# Reshaping a minibinder for a nuclear transport factor 2 family protein

The target is a nuclear transport factor 2 family protein from Cytophagia.

Target sequence: MKKILFLAILLVNTALFAQTDPSATPTDCTNAFFKGMLDENGTIIEKVITDDFTIISYDGMMADKDLVLQGVNGGFVVIETATVEDLRVRTYGDAAVVTGTWKAKGAIQGNTLSSQIVFSAMCVKVAGNWKMANMQFTAAQ

Starting binder: SEEEEERKRRMIAEIRAALEELERLIEENRGYITASVIEKLRGKIEYHKKVIEDEDVEEEELELIYYFALALQRYVLSKRQ

Predicted structure:
Amino acid sequence: MKKILFLAILLVNTALFAQTDPSATPTDCTNAFFKGMLDENGTIIEKVITDDFTIISYDGMMADKDLVLQGVNGGFVVIETATVEDLRVRTYGDAAVVTGTWKAKGAIQGNTLSSQIVFSAMCVKVAGNWKMANMQFTAAQ
Amino acid sequence: SEEEEERKRRMIAEIRAALEELERLIEENRGYITASVIEKLRGKIEYHKKVIEDEDVEEEELELIYYFALALQRYVLSKRQ
């Protein structure tokens, strides 16, 4: 019984390890975006967003690609801990909506971040690669 | 213009002072911040130092850098609570 459970976990982990291509699915694209946030590494994020990417923060601030990359590299976020939960994907041809909950502790723009953030991301398939075109954060009620 | 360049020089001086203050705050507050986060904060300082040395840096980017430097100071100060 424990070995069967470990095999199921290993198969899931093998699929996740096979996700070394951050643009293979809308899920991979979204996970890479949040990995870049956690690592505070704009290079990771740049690979999985569109050239006309926009993000709307939970406080209503809007940023384009260049500003979000400058912010992530420059210290807009300080992420102490984070997880992504309840990720759901709806795909419509070459477009997808990805929703979930980002639980993070740290700071955004010097203001304490210590709660759940509900997100909705719009991803598009561009030349065979999934990229995020929009990210919308909303503070959980 | 000459007035624009003087404004940029003043902004760069303010940014350098803010980054030096941030370095001081990090050292004073090391006991309240994990080593992993300190390493990332040091990386941000080095990133900003490199950007403000770029002769082509725009005034709008300098304003953003100053804002981030102050925001990081606020973060560090918040941890000693």

All structures and outcomes here are computed predictions, and none has been tested experimentally.

## Round 1: A71G

What happens when binder Ala71, in helix 3, loses its methyl group? The design ranks worse than the start, which remains the parent, the best design so far. Ala71 rests against target Gln109, whereas glycine only grazes Gly110. The binder shifts, suggesting that the methyl helps seat it.

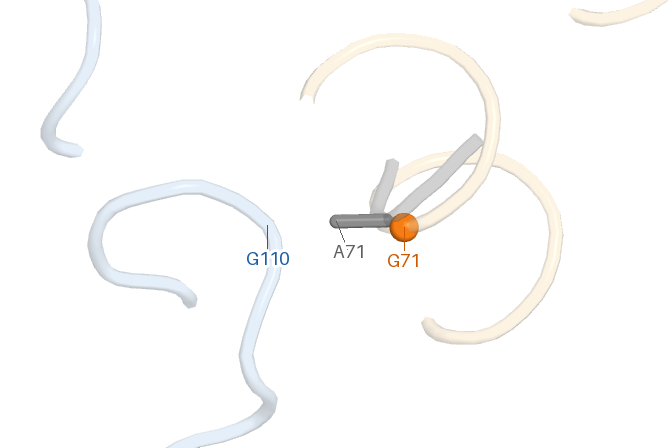
A71G near target Gly110, with the old binder overlaid on the new pose; old side chains are gray, new ones orange and target residues blue. Dashes in these pictures mark polar contacts in a single prediction; the text follows the consensus of the predictions, so the two can differ.

## Round 2: E20R

Does reversing a charge in helix 1 matter? E20R is expected to enhance affinity and joins the parent. Neither side chain holds a lasting target contact. Binder Phe68 gains packing against target Gly75 while binder His48 loses packing against target Gly74, which does not clearly explain the benefit.

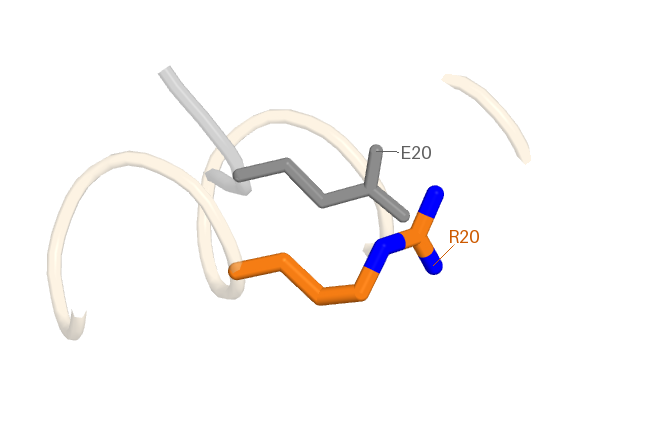
E20R, with no target residue near enough to show.

## Round 3: K40Y, E61R, L64Y, Y75K

How do these replacements across helices 2 and 3 fare? They come out far behind in the prediction. Binder Lys40 loses its salt bridge to target Glu40 and its hydrogen bonds to the Leu38 and Ile79 backbone. Binder Tyr75's fit against target Val78, Glu80 and Ala107 also goes. The binder docks differently, with its new Lys75 pairing with target Glu40.

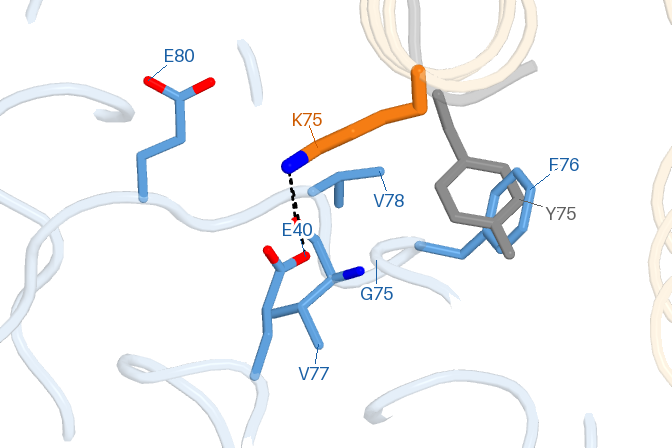
Y75K near target Glu40, Phe76, Val78 and Glu80, with the old binder overlaid on the new pose.

## Round 4: I38L

What does moving a side-chain branch in helix 2 do? The ranking is essentially unchanged, so binder Ile38 stays. Neither residue steadily touches the target, and both offer similar hydrophobic bulk.

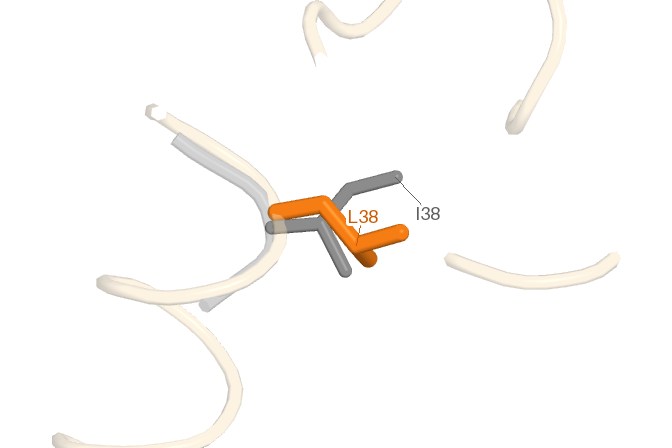
I38L, with no target residue within drawing range.

## Round 5: A71G

How does glycine fare with binder Arg20 present? It ranks far worse than the parent. Packing against target Gln109 again disappears and the binder slides, its Lys44 trading backbone hydrogen bonds at target Glu40 and Val72 for Val77. A tiny replacement in helix 3 thus rearranges the contacts of helix 2.

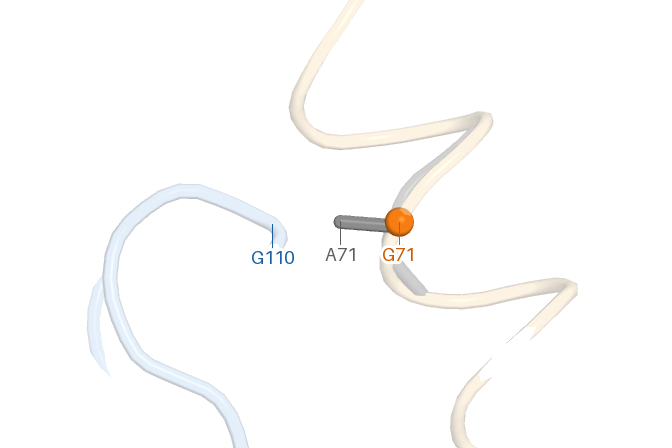
A71G beside target Gly110, with the old binder superimposed on the new pose.

## Round 6: K44W, F68Y, A71Y, L72K

What follows from new aromatic residues and a lysine in helices 2 and 3? This variant is expected to be a far weaker binder, and it cannot be placed reliably. Tryptophan cannot reproduce binder Lys44's salt bridge to target Glu40, and L72K puts a charge where leucine lay against target Gly75. Either could hurt, but neither is tested alone.

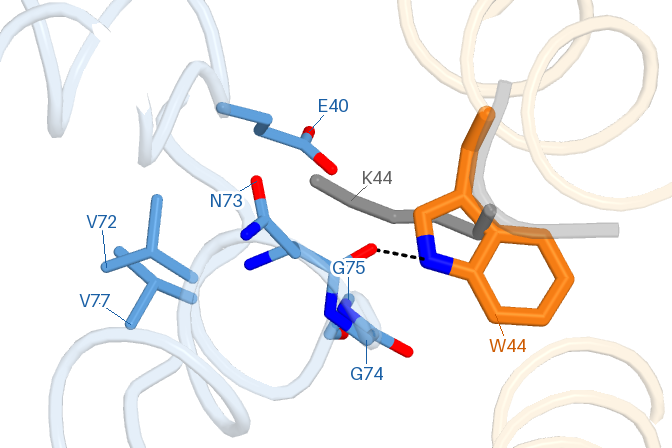
K44W with target Glu40, Val72, Asn73 and Gly75.

## Round 7: Y67M, A71G

What if glycine comes with a methionine one turn away in helix 3? The pair ranks far worse. Binder Tyr67 and Ala71 both lean on target Gln109, the tyrosine also hydrogen-bonding to it, while their replacements merely brush Gly110. The binder shifts much as in round 5, so glycine alone could account for the loss.

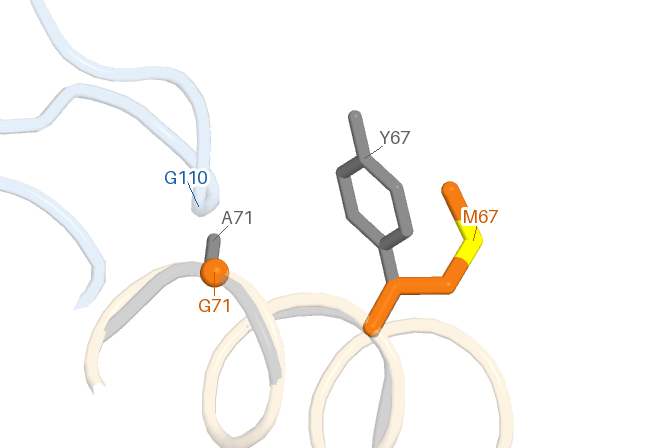
Y67M and A71G near target Gly110, with the old binder overlaid on the new pose.

## Round 8: R74H, Y75N

Do shorter polar side chains suit the far end of helix 3? These are expected to reduce affinity sharply. Binder His74 lacks arginine's hydrogen bond to the target Gln109 backbone. Binder Asn75 bonds to the backbone of target Phe76, Gln109 and Gly110, but gives up tyrosine's contacts with Val78, Glu80 and Ala107. The new hydrogen bonds apparently cannot repay those losses.

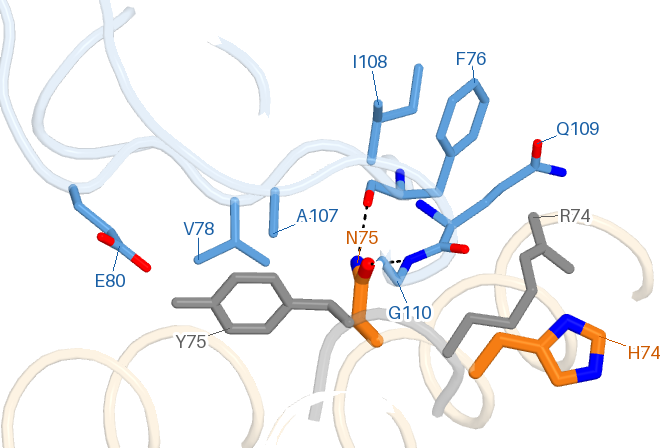
R74H and Y75N among target Phe76, Val78, Glu80, Ala107 and Gln109.

## Round 9: Y67K, F68I, L72G, K79A

How does reworking one face of helix 3 turn out? The design falls far behind in the prediction, with no dependable placement. It removes the binder's Phe68 ring and Leu72 side chain, which cover the target's glycine-rich patch around Gly75. Binder Lys79's salt bridge to target Glu80 also becomes impossible, so several losses probably add up.

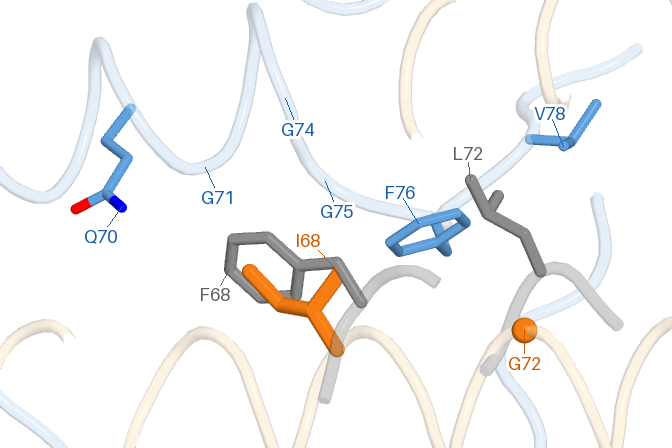
F68I and L72G with target Gly71, Gly74, Gly75 and Phe76.

## Round 10: L41Y, E61W

What about larger rings in helices 2 and 3? They rank far worse, and the docking becomes uncertain. In the parent, binder Leu41 and Glu61 only skim target Val78 and Gln70, respectively. Crowding is plausible, but these light contacts do not establish a cause.

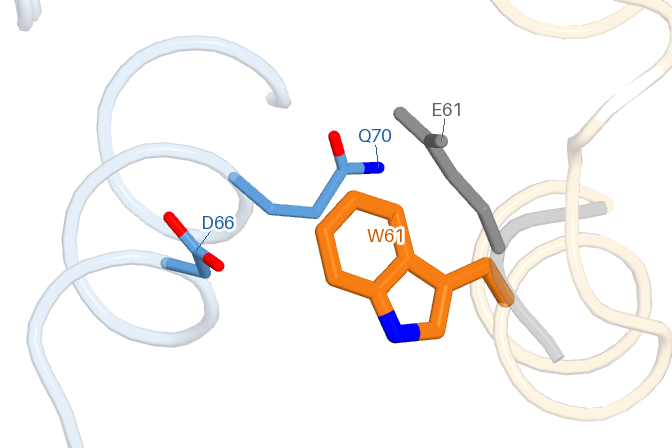
E61W near target Asp66 and Gln70.

## Round 11: K40A, Y47P

How does helix 2 respond to alanine and proline? A much weaker binder is expected, with no trustworthy pose. Alanine cannot make binder Lys40's polar contacts with target Leu38, Glu40 and Ile79. Proline removes the ring lying over target Asn73 and Gly74 and, lacking a backbone NH, may distort the helix.

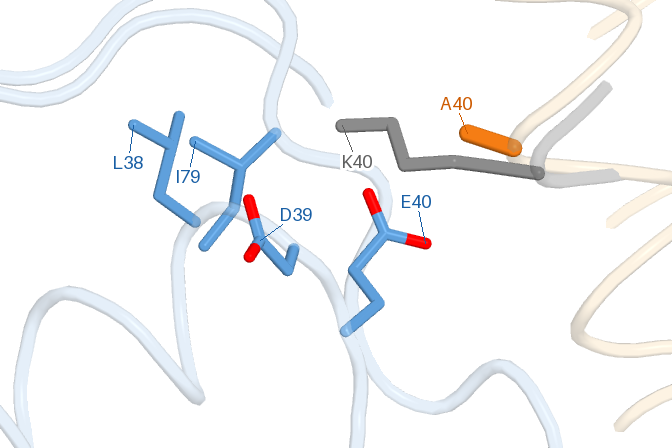
K40A overlaid on the earlier design's pose, with target Leu38, Asp39, Glu40 and Ile79.

## Round 12: K50A, Y67M

What does methionine in helix 3 do alongside alanine in helix 2? The pair comes out ahead in the prediction and is carried forward. Binder position 50 has no persistent target contact either way. Binder Met67 only grazes target Gln109, while binder His48 regains packing against target Gly74. Tyrosine's hydrogen bond to Gln109 thus looks dispensable, though neither replacement can be credited alone.

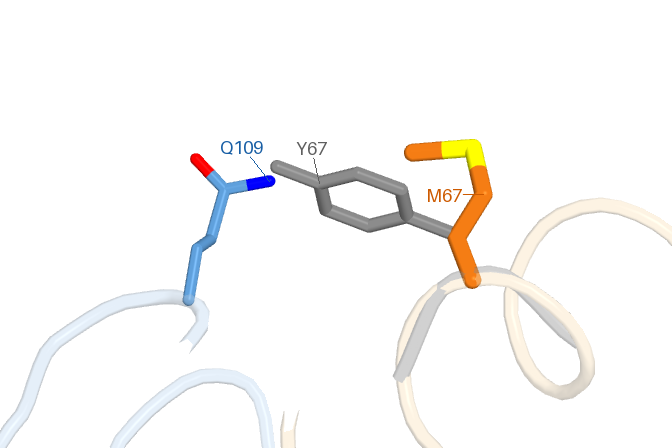
Y67M beside target Gln109.

## Round 13: V37I, A71G

How does this parent take an extra methyl in helix 2 and one fewer in helix 3? The result ranks far worse. Binder Ile37 meets target Glu80 just as valine does. Binder Gly71 again lets go of target Gln109, and the shifted pose costs binder Lys44 contacts with target Glu40, echoing the earlier A71G rounds.

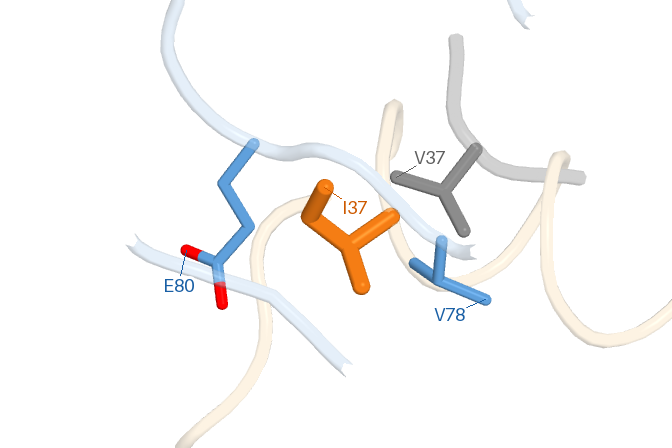
V37I with target Val78 and Glu80.

## Round 14: K40L, Y47F, E61F, F68R

What comes of redistributing charged and hydrophobic residues across helices 2 and 3? It is expected to reduce affinity greatly, and no reliable pose emerges. Leucine cannot replace binder Lys40's salt bridge to target Glu40. Arginine probably suits the uncharged patch of target glycines and Phe76 less than binder Phe68 does, although the effects cannot be separated.

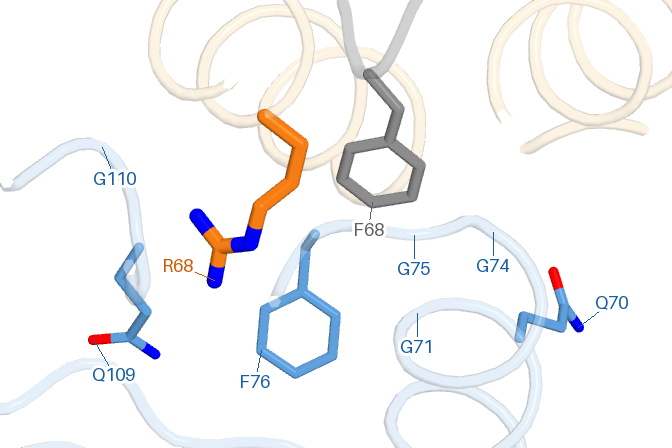
F68R among target Gln70, Gly71, Gly74, Gly75 and Phe76.

## Round 15: Y47K, H48Y

What happens when these neighbors in helix 2 change together? The variant lands far behind in the prediction, its placement unresolved. Binder Tyr47 covers target Asn73 and Gly74, and binder His48 hydrogen-bonds to that glycine's backbone. Lysine offers no flat face, and tyrosine may be too long to preserve histidine's bond.

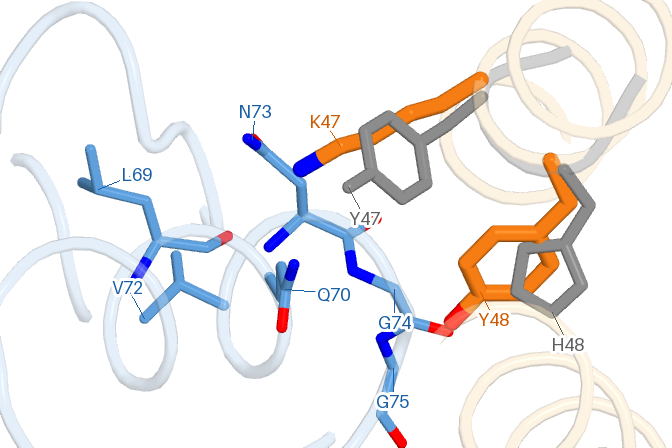
Y47K and H48Y overlaid on the earlier design's pose, with target Asn73, Gly74 and Gly75.

## Round 16: V37I, E53A, F68Y, A71G

What if round 13's replacements are joined by E53A in helix 2 and F68Y in helix 3? The combination is expected to be a stronger binder and becomes the parent. Binder Tyr68 keeps a ring against target Gly71, Gly74 and Phe76 while adding packing and a hydrogen bond to Gln70. Binder Ile37 now reaches target Val78 as well as Glu80. Binder Gly71 hardly touches target Gln109, but the backbone of binder Met67 hydrogen-bonds to that glutamine.

Round 13 had the same parent, so E53A and F68Y together make the difference. Tyrosine is the likelier cause, since binder position 53 has no steady target contact, but it is not tested alone.

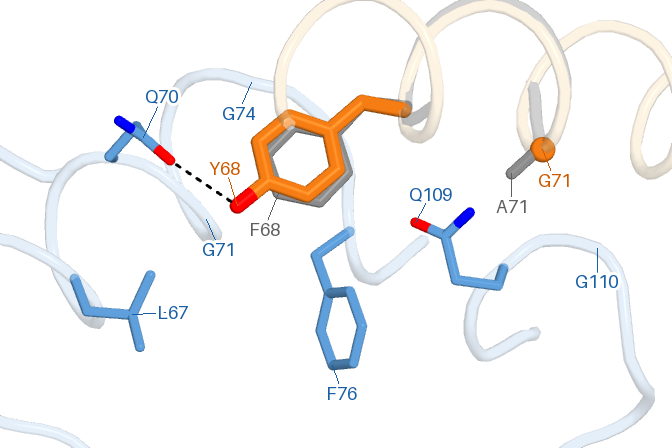
F68Y and A71G with target Gln70, Gly71, Gly74, Phe76 and Gln109.

## Round 17: I37M, L64P, M67Y, Y68H

How do a methionine in helix 2 and a remodeled stretch of helix 3 fare? They rank far worse, and the parent stands. Binder Pro64 and His68 leave target Gln70 for Asn73, and binder Met37 misses target Val78. As the pose shifts, binder Lys40 and Lys44 lose packing against target Glu40. Proline may also disrupt helix 3.

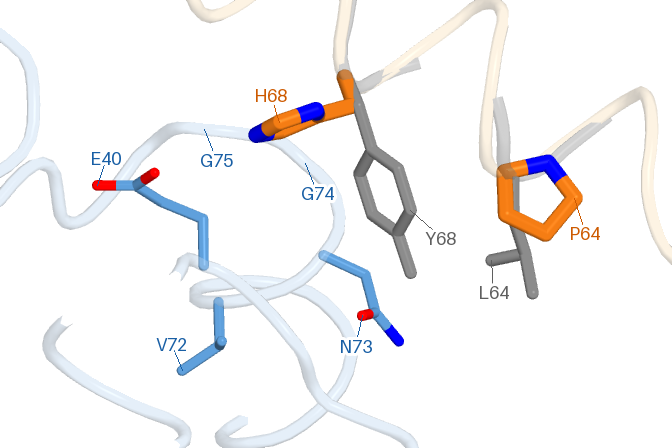
L64P and Y68H near target Val72, Asn73 and Gly74, with the old binder overlaid on the new pose.

## What this target wants

The best design comes from round 16. It carries E20R, V37I, K50A, E53A, Y67M, F68Y and A71G, ranks far better than the start and has a confidently predicted interface.

Final binder: SEEEEERKRRMIAEIRAALRELERLIEENRGYITASIIEKLRGKIEYHKAVIADEDVEEEELELIYMYALGLQRYVLSKRQ

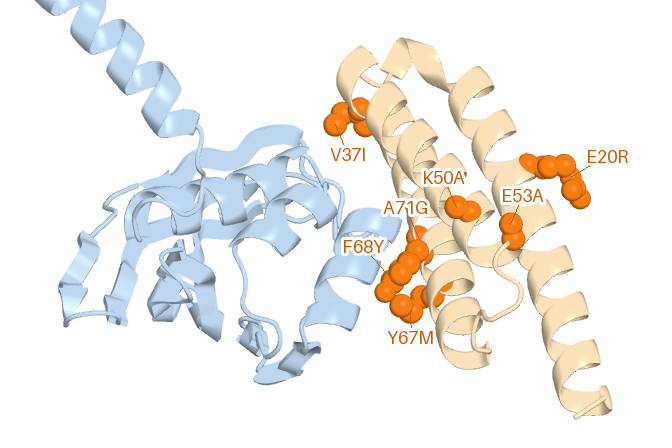
The final complex, with the target pale blue, the binder pale orange and side chains changed from the start as orange spheres.

The predictions favor an interface carried by binder helices 2 and 3. Lysines at binder positions 40 and 44 pair with target Glu40 and reach nearby backbone, while another at 79 pairs with target Glu80.

Glycines leave the target's backbone exposed, and the stretch from Gly71 to Phe76 appears to suit binder rings at 47, 48 and 68, plus leucine at 72. At 68 the favored ring is tyrosine, which also bonds to target Gln70 beside binder Leu64. Binder Ile37 and Tyr75 supply bulk over target Val78 and Glu80, and binder Arg74 has the reach to bond to the target Gln109 backbone.

The predictions disfavor combinations that strip these lysines or rings, put proline in the helices, or add large aromatics at binder positions 41 and 61. They favor keeping alanine at binder position 71 unless its surroundings change too: glycine comes out ahead only in the design that also carries F68Y and E53A.